# Side-chain swaps in a minibinder against an HxlR-type helix-turn-helix protein

The target was an HTH hxlR-type domain-containing protein from Bacillota, or possibly one domain of it: MIEYKNKKYVCLLDLGFETIRGKWKSIIICHLYKGPKRFLELQRVTSGVSQKVLTEKLKELEEEEIVERIVYAEVPPRVEYKLSEKGRELGKAMKLIEEWSVKYYGNK

The starting design was a 66-residue minibinder: QPPYKSADDYMMPLAEAGILYEAGGDKKEIEKILEAYLQLEADEELAPFLQKLKPIAQKFLDFLRQ

Folding the sequences together gives this model.
Amino acid sequence: MIEYKNKKYVCLLDLGFETIRGKWKSIIICHLYKGPKRFLELQRVTSGVSQKVLTEKLKELEEEEIVERIVYAEVPPRVEYKLSEKGRELGKAMKLIEEWSVKYYGNK
Amino acid sequence: QPPYKSADDYMMPLAEAGILYEAGGDKKEIEKILEAYLQLEADEELAPFLQKLKPIAQKFLDFLRQ
């Protein structure tokens, strides 16, 4: 049993999947793997997500140090998101899962 | 919402206003956020950070009111 932030996990793989639980986090990570994105850019590629839910998921990813928020002190302020070093390594895993999905479910 | 514990906590409402503007949000709602921001206070440790951010919030408010 692994304990992290007052929760118990069967193993480290279990903990790893918890950090990306749900629909949007893995999709966000995959798109940020391509480079920094503005909030609106992320919303366009997560079609069907509300602004509130996207904000919540980005905040959760920030709290886990997977995503970094960059605020440019312009007028109006410009906000971008990028993967941290930790997040980029997780992004490699997400890309492998995407490739597997294409191999077995693509062109069907 | 207070109490704010770090410089990043003071950056977040300004970032949220910018995100709302980029997403085509209601200007009146954004103005309310910025007006509330300008009324924030910080302890001695964080006051220098807030002092640097308030002019940005004021300029953004002025931009919206053009």

The site centred on target strand residues R69, V71 and V79 and the intervening loop carrying A73, V75, P76 and P77, with R38, F39 and L40 alongside. From binder helix 1, M11 lay against target V71, M12 against R69, L14 against P77, I19 against F39 and V79, and Y21 against P76. Binder E22 paired with target R38 and touched L40, while binder loop residue D8 paired with R69. Binder helix 3 covered the target loop with I56, K59, F60 and F63.

All structures and effects described here were model-based predictions, untested by experiment. Each mutant was made from, and compared with, the best design so far, called the baseline.

## M11->E and F63->M

The M11->E and F63->M swaps seemed to help predicted binding. In helix 1, E11 kept the methionine's contact with target V71 and added a salt bridge to R69, while binder D8 traded its own bridge for a backbone hydrogen bond to that arginine. In helix 3, M63 retained target P76 but lost V75. Glutamate plausibly suited a spot where a positive charge adjoined a nonpolar side chain, although neither swap was tested alone. Both were carried forward.

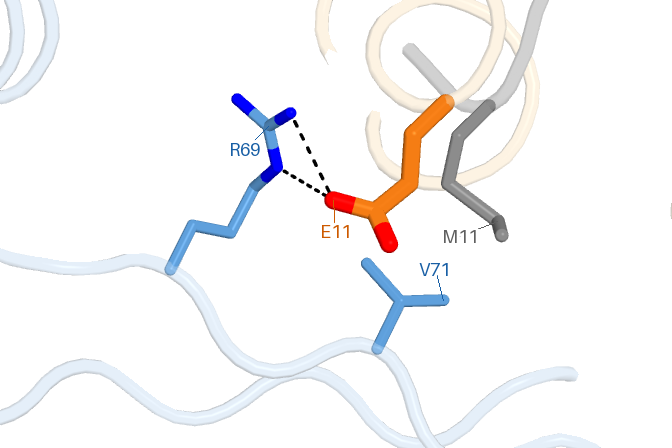
Binder M11->E beside target R69 and V71, with the old side chain gray, the new one orange and target residues blue. The close-ups each come from a single predicted structure, whose polar contacts are dashed; the description keeps to bonds found in a majority of the models.

## L14->F

L14->F left the modelled stability of the complex about unchanged. Leucine in helix 1 had rested on target P77, and phenylalanine also reached V71 and A73. Other packing appeared nearby, but binder D8 lost its hydrogen bond to target R69. The wider contact brought no net benefit, and L14 was retained.

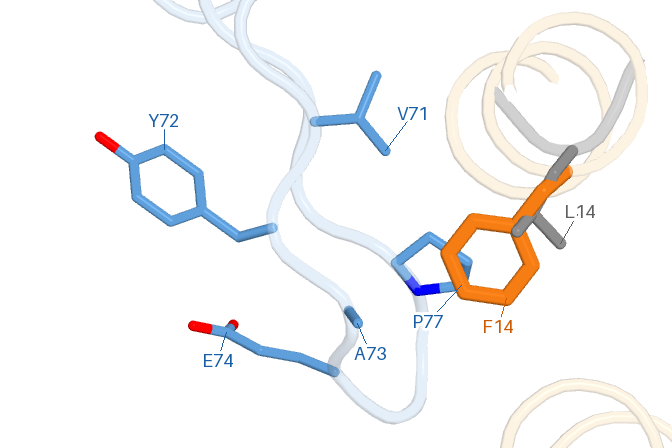
Binder L14->F with target V71, Y72, A73, E74 and P77.

## D8->Q, E22->D and F60->A

According to the model, D8->Q, E22->D and F60->A together likely diminished binding greatly. The mutant could not be placed reliably, so its contacts were unknown. In the baseline, D8 had hydrogen-bonded to target R69, E22 had bridged to R38, and F60 had covered P76 and P77. A shorter acid and a missing aromatic ring could each have been costly. The swaps were discarded.

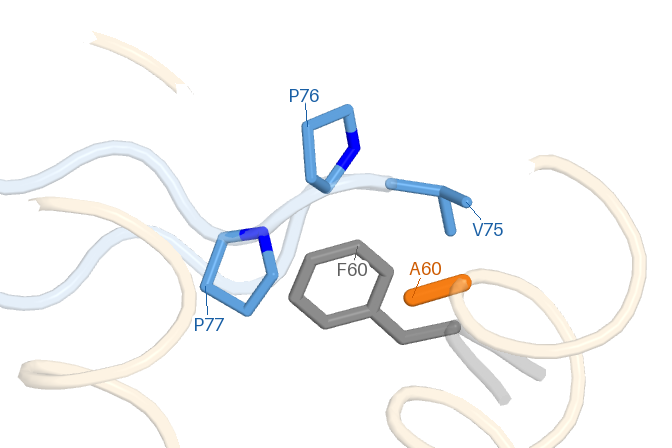
Binder F60->A with target V75, P76 and P77.

## E11->A, L20->Y and K59->R

Under E11->A, L20->Y and K59->R, predicted affinity went down. No dependable binding arrangement emerged. Alanine could not supply E11's salt bridge to target R69, which offered one explanation. However, binder L20 had grazed target Q51 and binder K59 had leaned on V75, so bulkier residues there might also have interfered. The baseline stood.

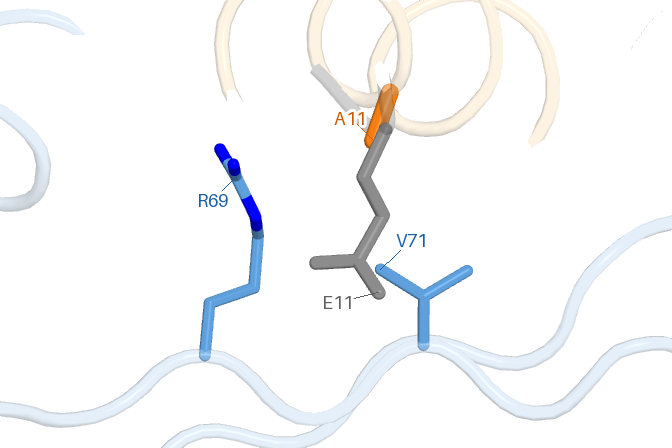
Binder E11->A with target R69 and V71.

## Q1->S

The Q1->S swap seemed to do nothing to predicted binding. Neither residue, at the tip of the binder's N-terminal loop, engaged the target steadily, and the swap was not kept.

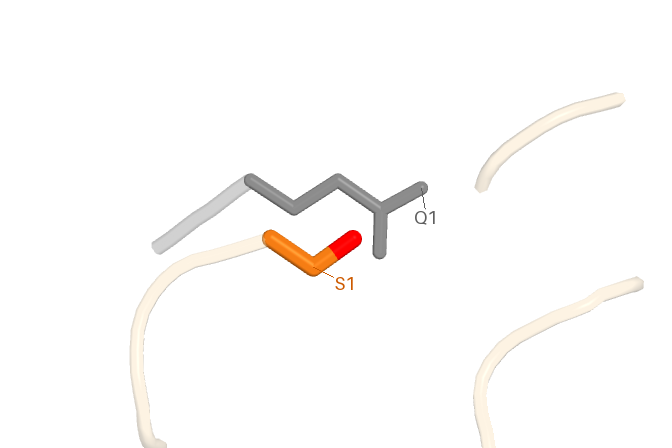
Binder Q1->S, with no target residue close enough to be drawn.

## A15->V and L20->A

Together, A15->V and L20->A destabilized the modelled complex. In helix 1, valine sat against target V79 as alanine had, while shortening L20 removed a glancing contact with target Q51. These small differences did not explain the decline or show which swap caused it. The pair was rejected.

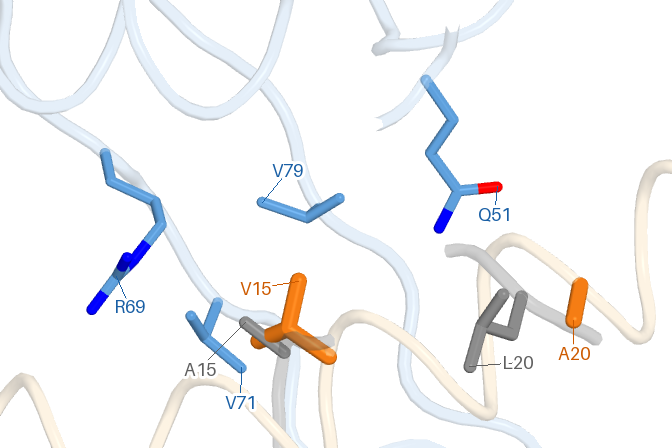
Binder A15->V and L20->A with target Q51, R69, V71 and V79.

## P3->Y, G18->I and K59->N

The model indicated that P3->Y, G18->I and K59->N likely enhanced binding. G18 in helix 1 had scarcely reached target P77, whereas isoleucine fitted against P77, R78 and V79. Binder loop position 3 made no lasting contact before or after, and binder N59 largely withdrew from target V75. Elsewhere, binder I56 gained target P77, while L14, I19 and E22 lost P77, V79 and L40, respectively. Filling the space beside a glycine with a nonpolar side chain was the likeliest benefit, though it was not isolated. All three swaps entered the baseline.

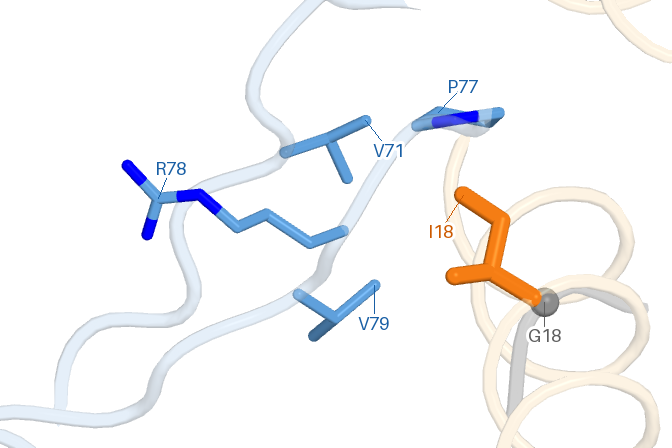
Binder G18->I with target V71, P77, R78 and V79.

## E11->D, A15->E and F60->Y

The E11->D, A15->E and F60->Y swaps seemed to hurt predicted binding badly. With no trustworthy placement of the mutant, explanations were tentative. Aspartate shortened the side chain that had reached target R69 and V71, E15 put a charge where alanine had skimmed R69, V71 and V79, and Y60 added a hydroxyl to the ring covering target P76 and P77. None was adopted.

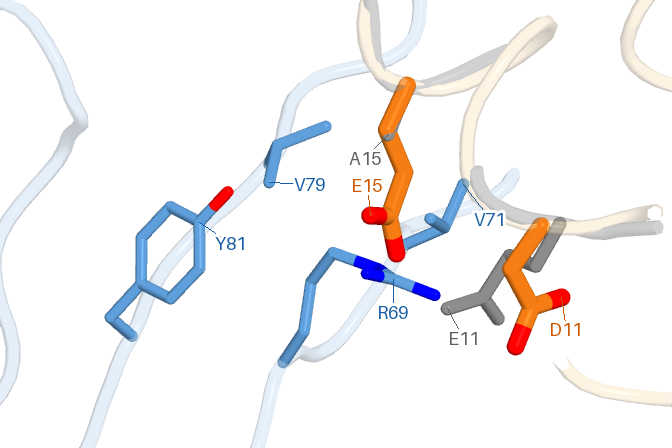
Binder E11->D and A15->E, laid onto the earlier design's pose, with target R69, V71, V79 and Y81.

## I18->G, A23->G and K27->I

Under I18->G, A23->G and K27->I, computed affinity fell. Glycine at binder position 18 gave up target R78 and V79 and only brushed P77, and G23 lost most of alanine's contact with target L40. Position 27, in binder helix 2, stayed out of the interface. Renewed packing of binder A15 and I19 on target V79, and E22 on L40, apparently did not compensate. The glycines may also have loosened helix 1. The baseline was retained.

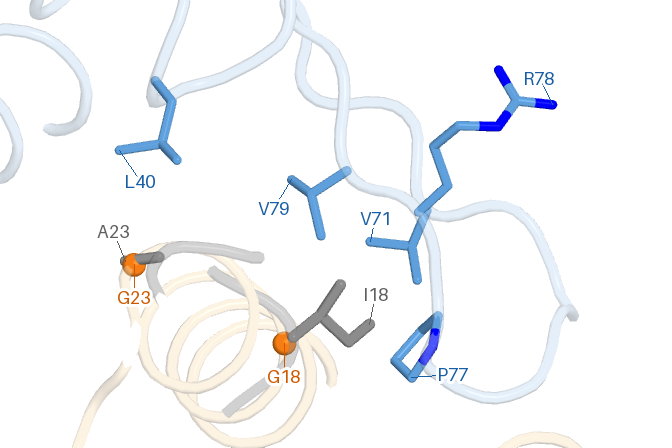
Binder I18->G and A23->G with target L40, V71, P77, R78 and V79.

## A23->G

Alone, the A23->G swap seemed to make no difference to predicted binding. Its contact with target L40 disappeared, as did binder E11's packing against R69, while binder E22 gained a hydrogen bond to the target V79 backbone. The swap was not kept, but it suggested that the preceding loss involved I18->G or K27->I, of which only the former lay at the interface.

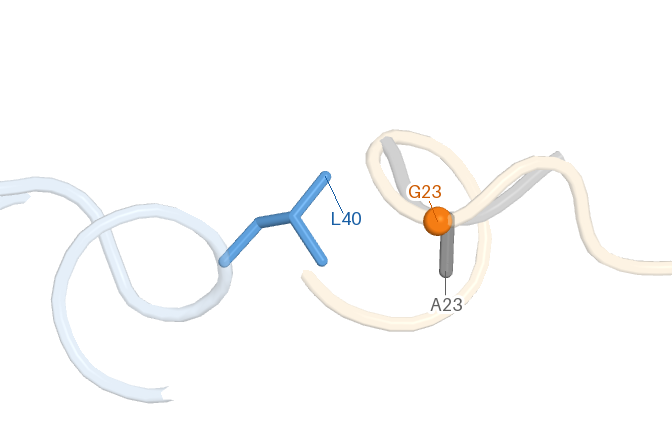
Binder A23->G with target L40.

## A15->Y

A15->Y strongly destabilized the predicted complex. Tyrosine pressed against target R69, V71 and V79, which alanine had only skimmed. However, binder E11 lost its packing against R69 and V71, and binder M12 lost target K59. The ring was probably too large for this space and disturbed its neighbours on helix 1. It was rejected.

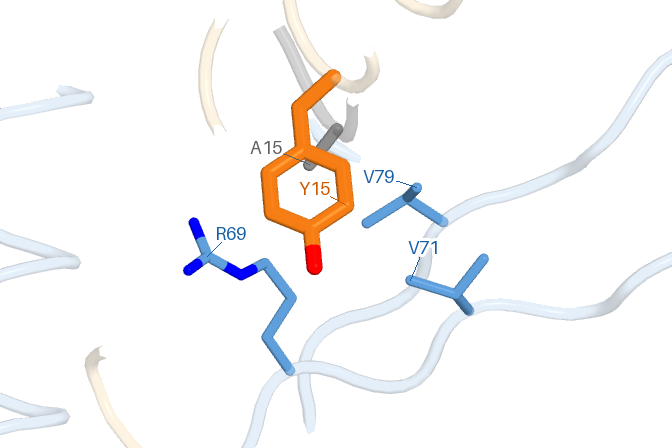
Binder A15->Y with target R69, V71 and V79.

## E11->Q, I18->G and Y37->F

By the model's account, E11->Q, I18->G and Y37->F likely diminished binding sharply. Q11 still touched target V71, but a hydrogen bond replaced the salt bridge to R69. G18 again surrendered the packing along target P77, R78 and V79, and surrounding contacts rearranged. Binder position 37, in helix 2, made no steady target contact in either form. The drop exceeded that of the earlier I18->G mutant, consistent with a role for the charge at position 11, although an effect of F37 on the fold could not be excluded. The baseline stood.

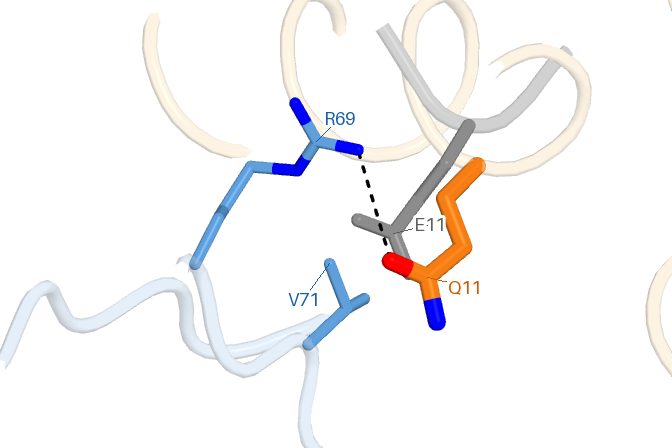
Binder E11->Q with target R69 and V71.

## I56->Q

Under I56->Q, expected affinity went down steeply. Isoleucine in helix 3 had nestled among target V71, A73 and P77. Glutamine kept only A73, and binder F60 also lost target P76. A polar amide appeared poorly suited to this nonpolar patch, and I56 was retained.

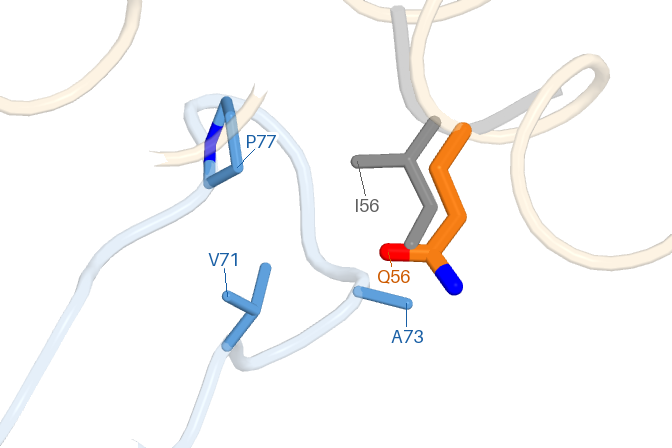
Binder I56->Q with target V71, A73 and P77.

## A15->V

The A15->V swap seemed to help predicted binding. Valine turned alanine's marginal contacts with target R69 and V79 into firm packing, although binder E11, M12 and A23 lost packing against target R69, K59 and L40, respectively. A modest increase in size apparently fitted where tyrosine had not. The earlier decline with this swap might therefore have reflected L20->A, or a baseline that still had G18. V15 was carried forward.

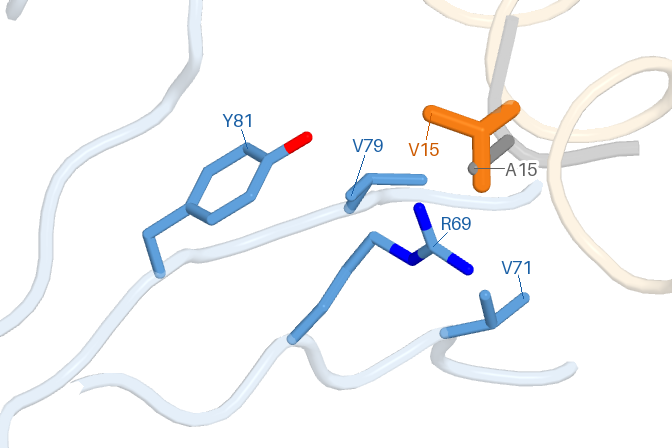
Binder A15->V with target R69, V71, V79 and Y81.

## I18->F

I18->F greatly destabilized the modelled complex. Phenylalanine kept target P77, R78 and V79 and added P76, while binder I19 gained target Q51, so the contacts did not explain the loss. A rigid ring may have fitted this surface less well than a branched aliphatic chain. I18 was retained.

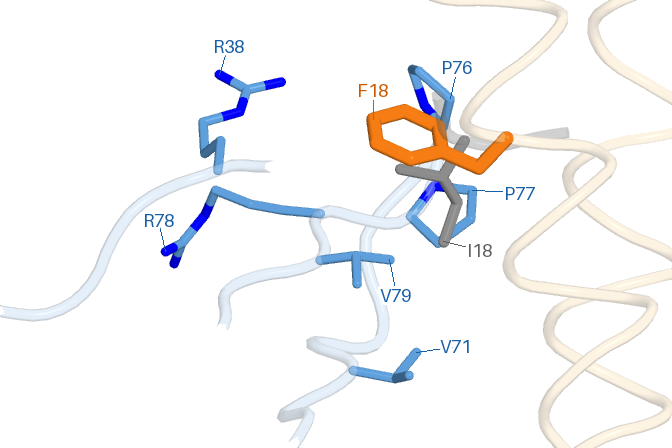
Binder I18->F with target R38, V71, P76, P77, R78 and V79.

## Y21->I

From what the model showed, Y21->I likely diminished binding severely. Tyrosine in helix 1 had rested on target P76, and the mutant had no reliably predicted position on the target. Aromatic rings often stack favorably on proline, an interaction isoleucine could not have reproduced. The swap was discarded.

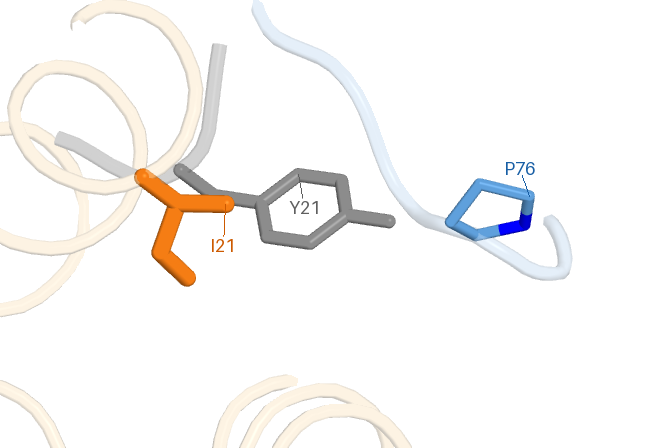
Binder Y21->I with target P76.

## Final design: P3->Y, M11->E, A15->V, G18->I, K59->N and F63->M

The best design overall was the baseline established by the single A15->V swap: QPYYKSADDYEMPLVEAIILYEAGGDKKEIEKILEAYLQLEADEELAPFLQKLKPIAQNFLDMLRQ

It was predicted to bind far better than the starting design, with moderate confidence in the modelled interface.

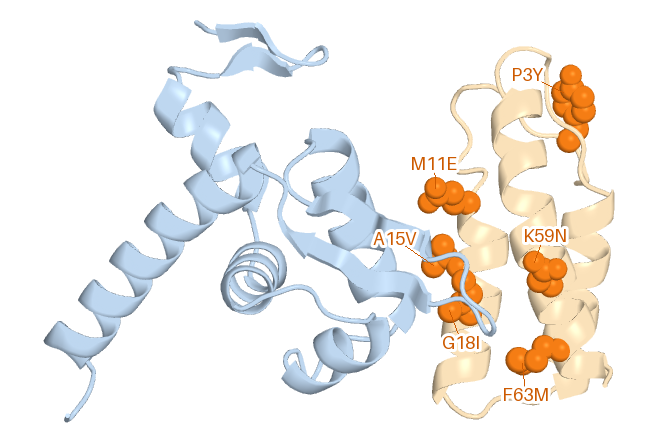
The whole final complex, with the target pale blue, the binder pale orange and side chains that differ from the start as orange spheres.

## What the predictions favored

The predictions favored a closely fitted nonpolar centre flanked by acids. On binder helix 1, this meant a small branched V15 against target R69 and V79, an aliphatic I18 against P77, R78 and V79, and an aromatic Y21 on P76. On helix 3, it meant a hydrophobic I56 against target A73 and P77. Single swaps supported each of these choices.

Evidence came only from combined swaps for binder E11 and E22, which paired with target R69 and R38, and for binder F60 and M63, which covered the target's V75–P77 loop. Binder D9, bridging target K59 and R69, and binder I19, lying on target F39, completed the interface but were never varied.

The clearest things to avoid were aromatic bulk at binder positions 15 and 18, a polar side chain at 56 and loss of the ring at 21. Mutants that shortened or neutralized the interface glutamates, altered F60 or restored G18 also fared worse, though always alongside other swaps. Extra contacts alone did not ensure better predicted binding, which appeared to depend on matching each side chain's size and polarity to its patch of the target.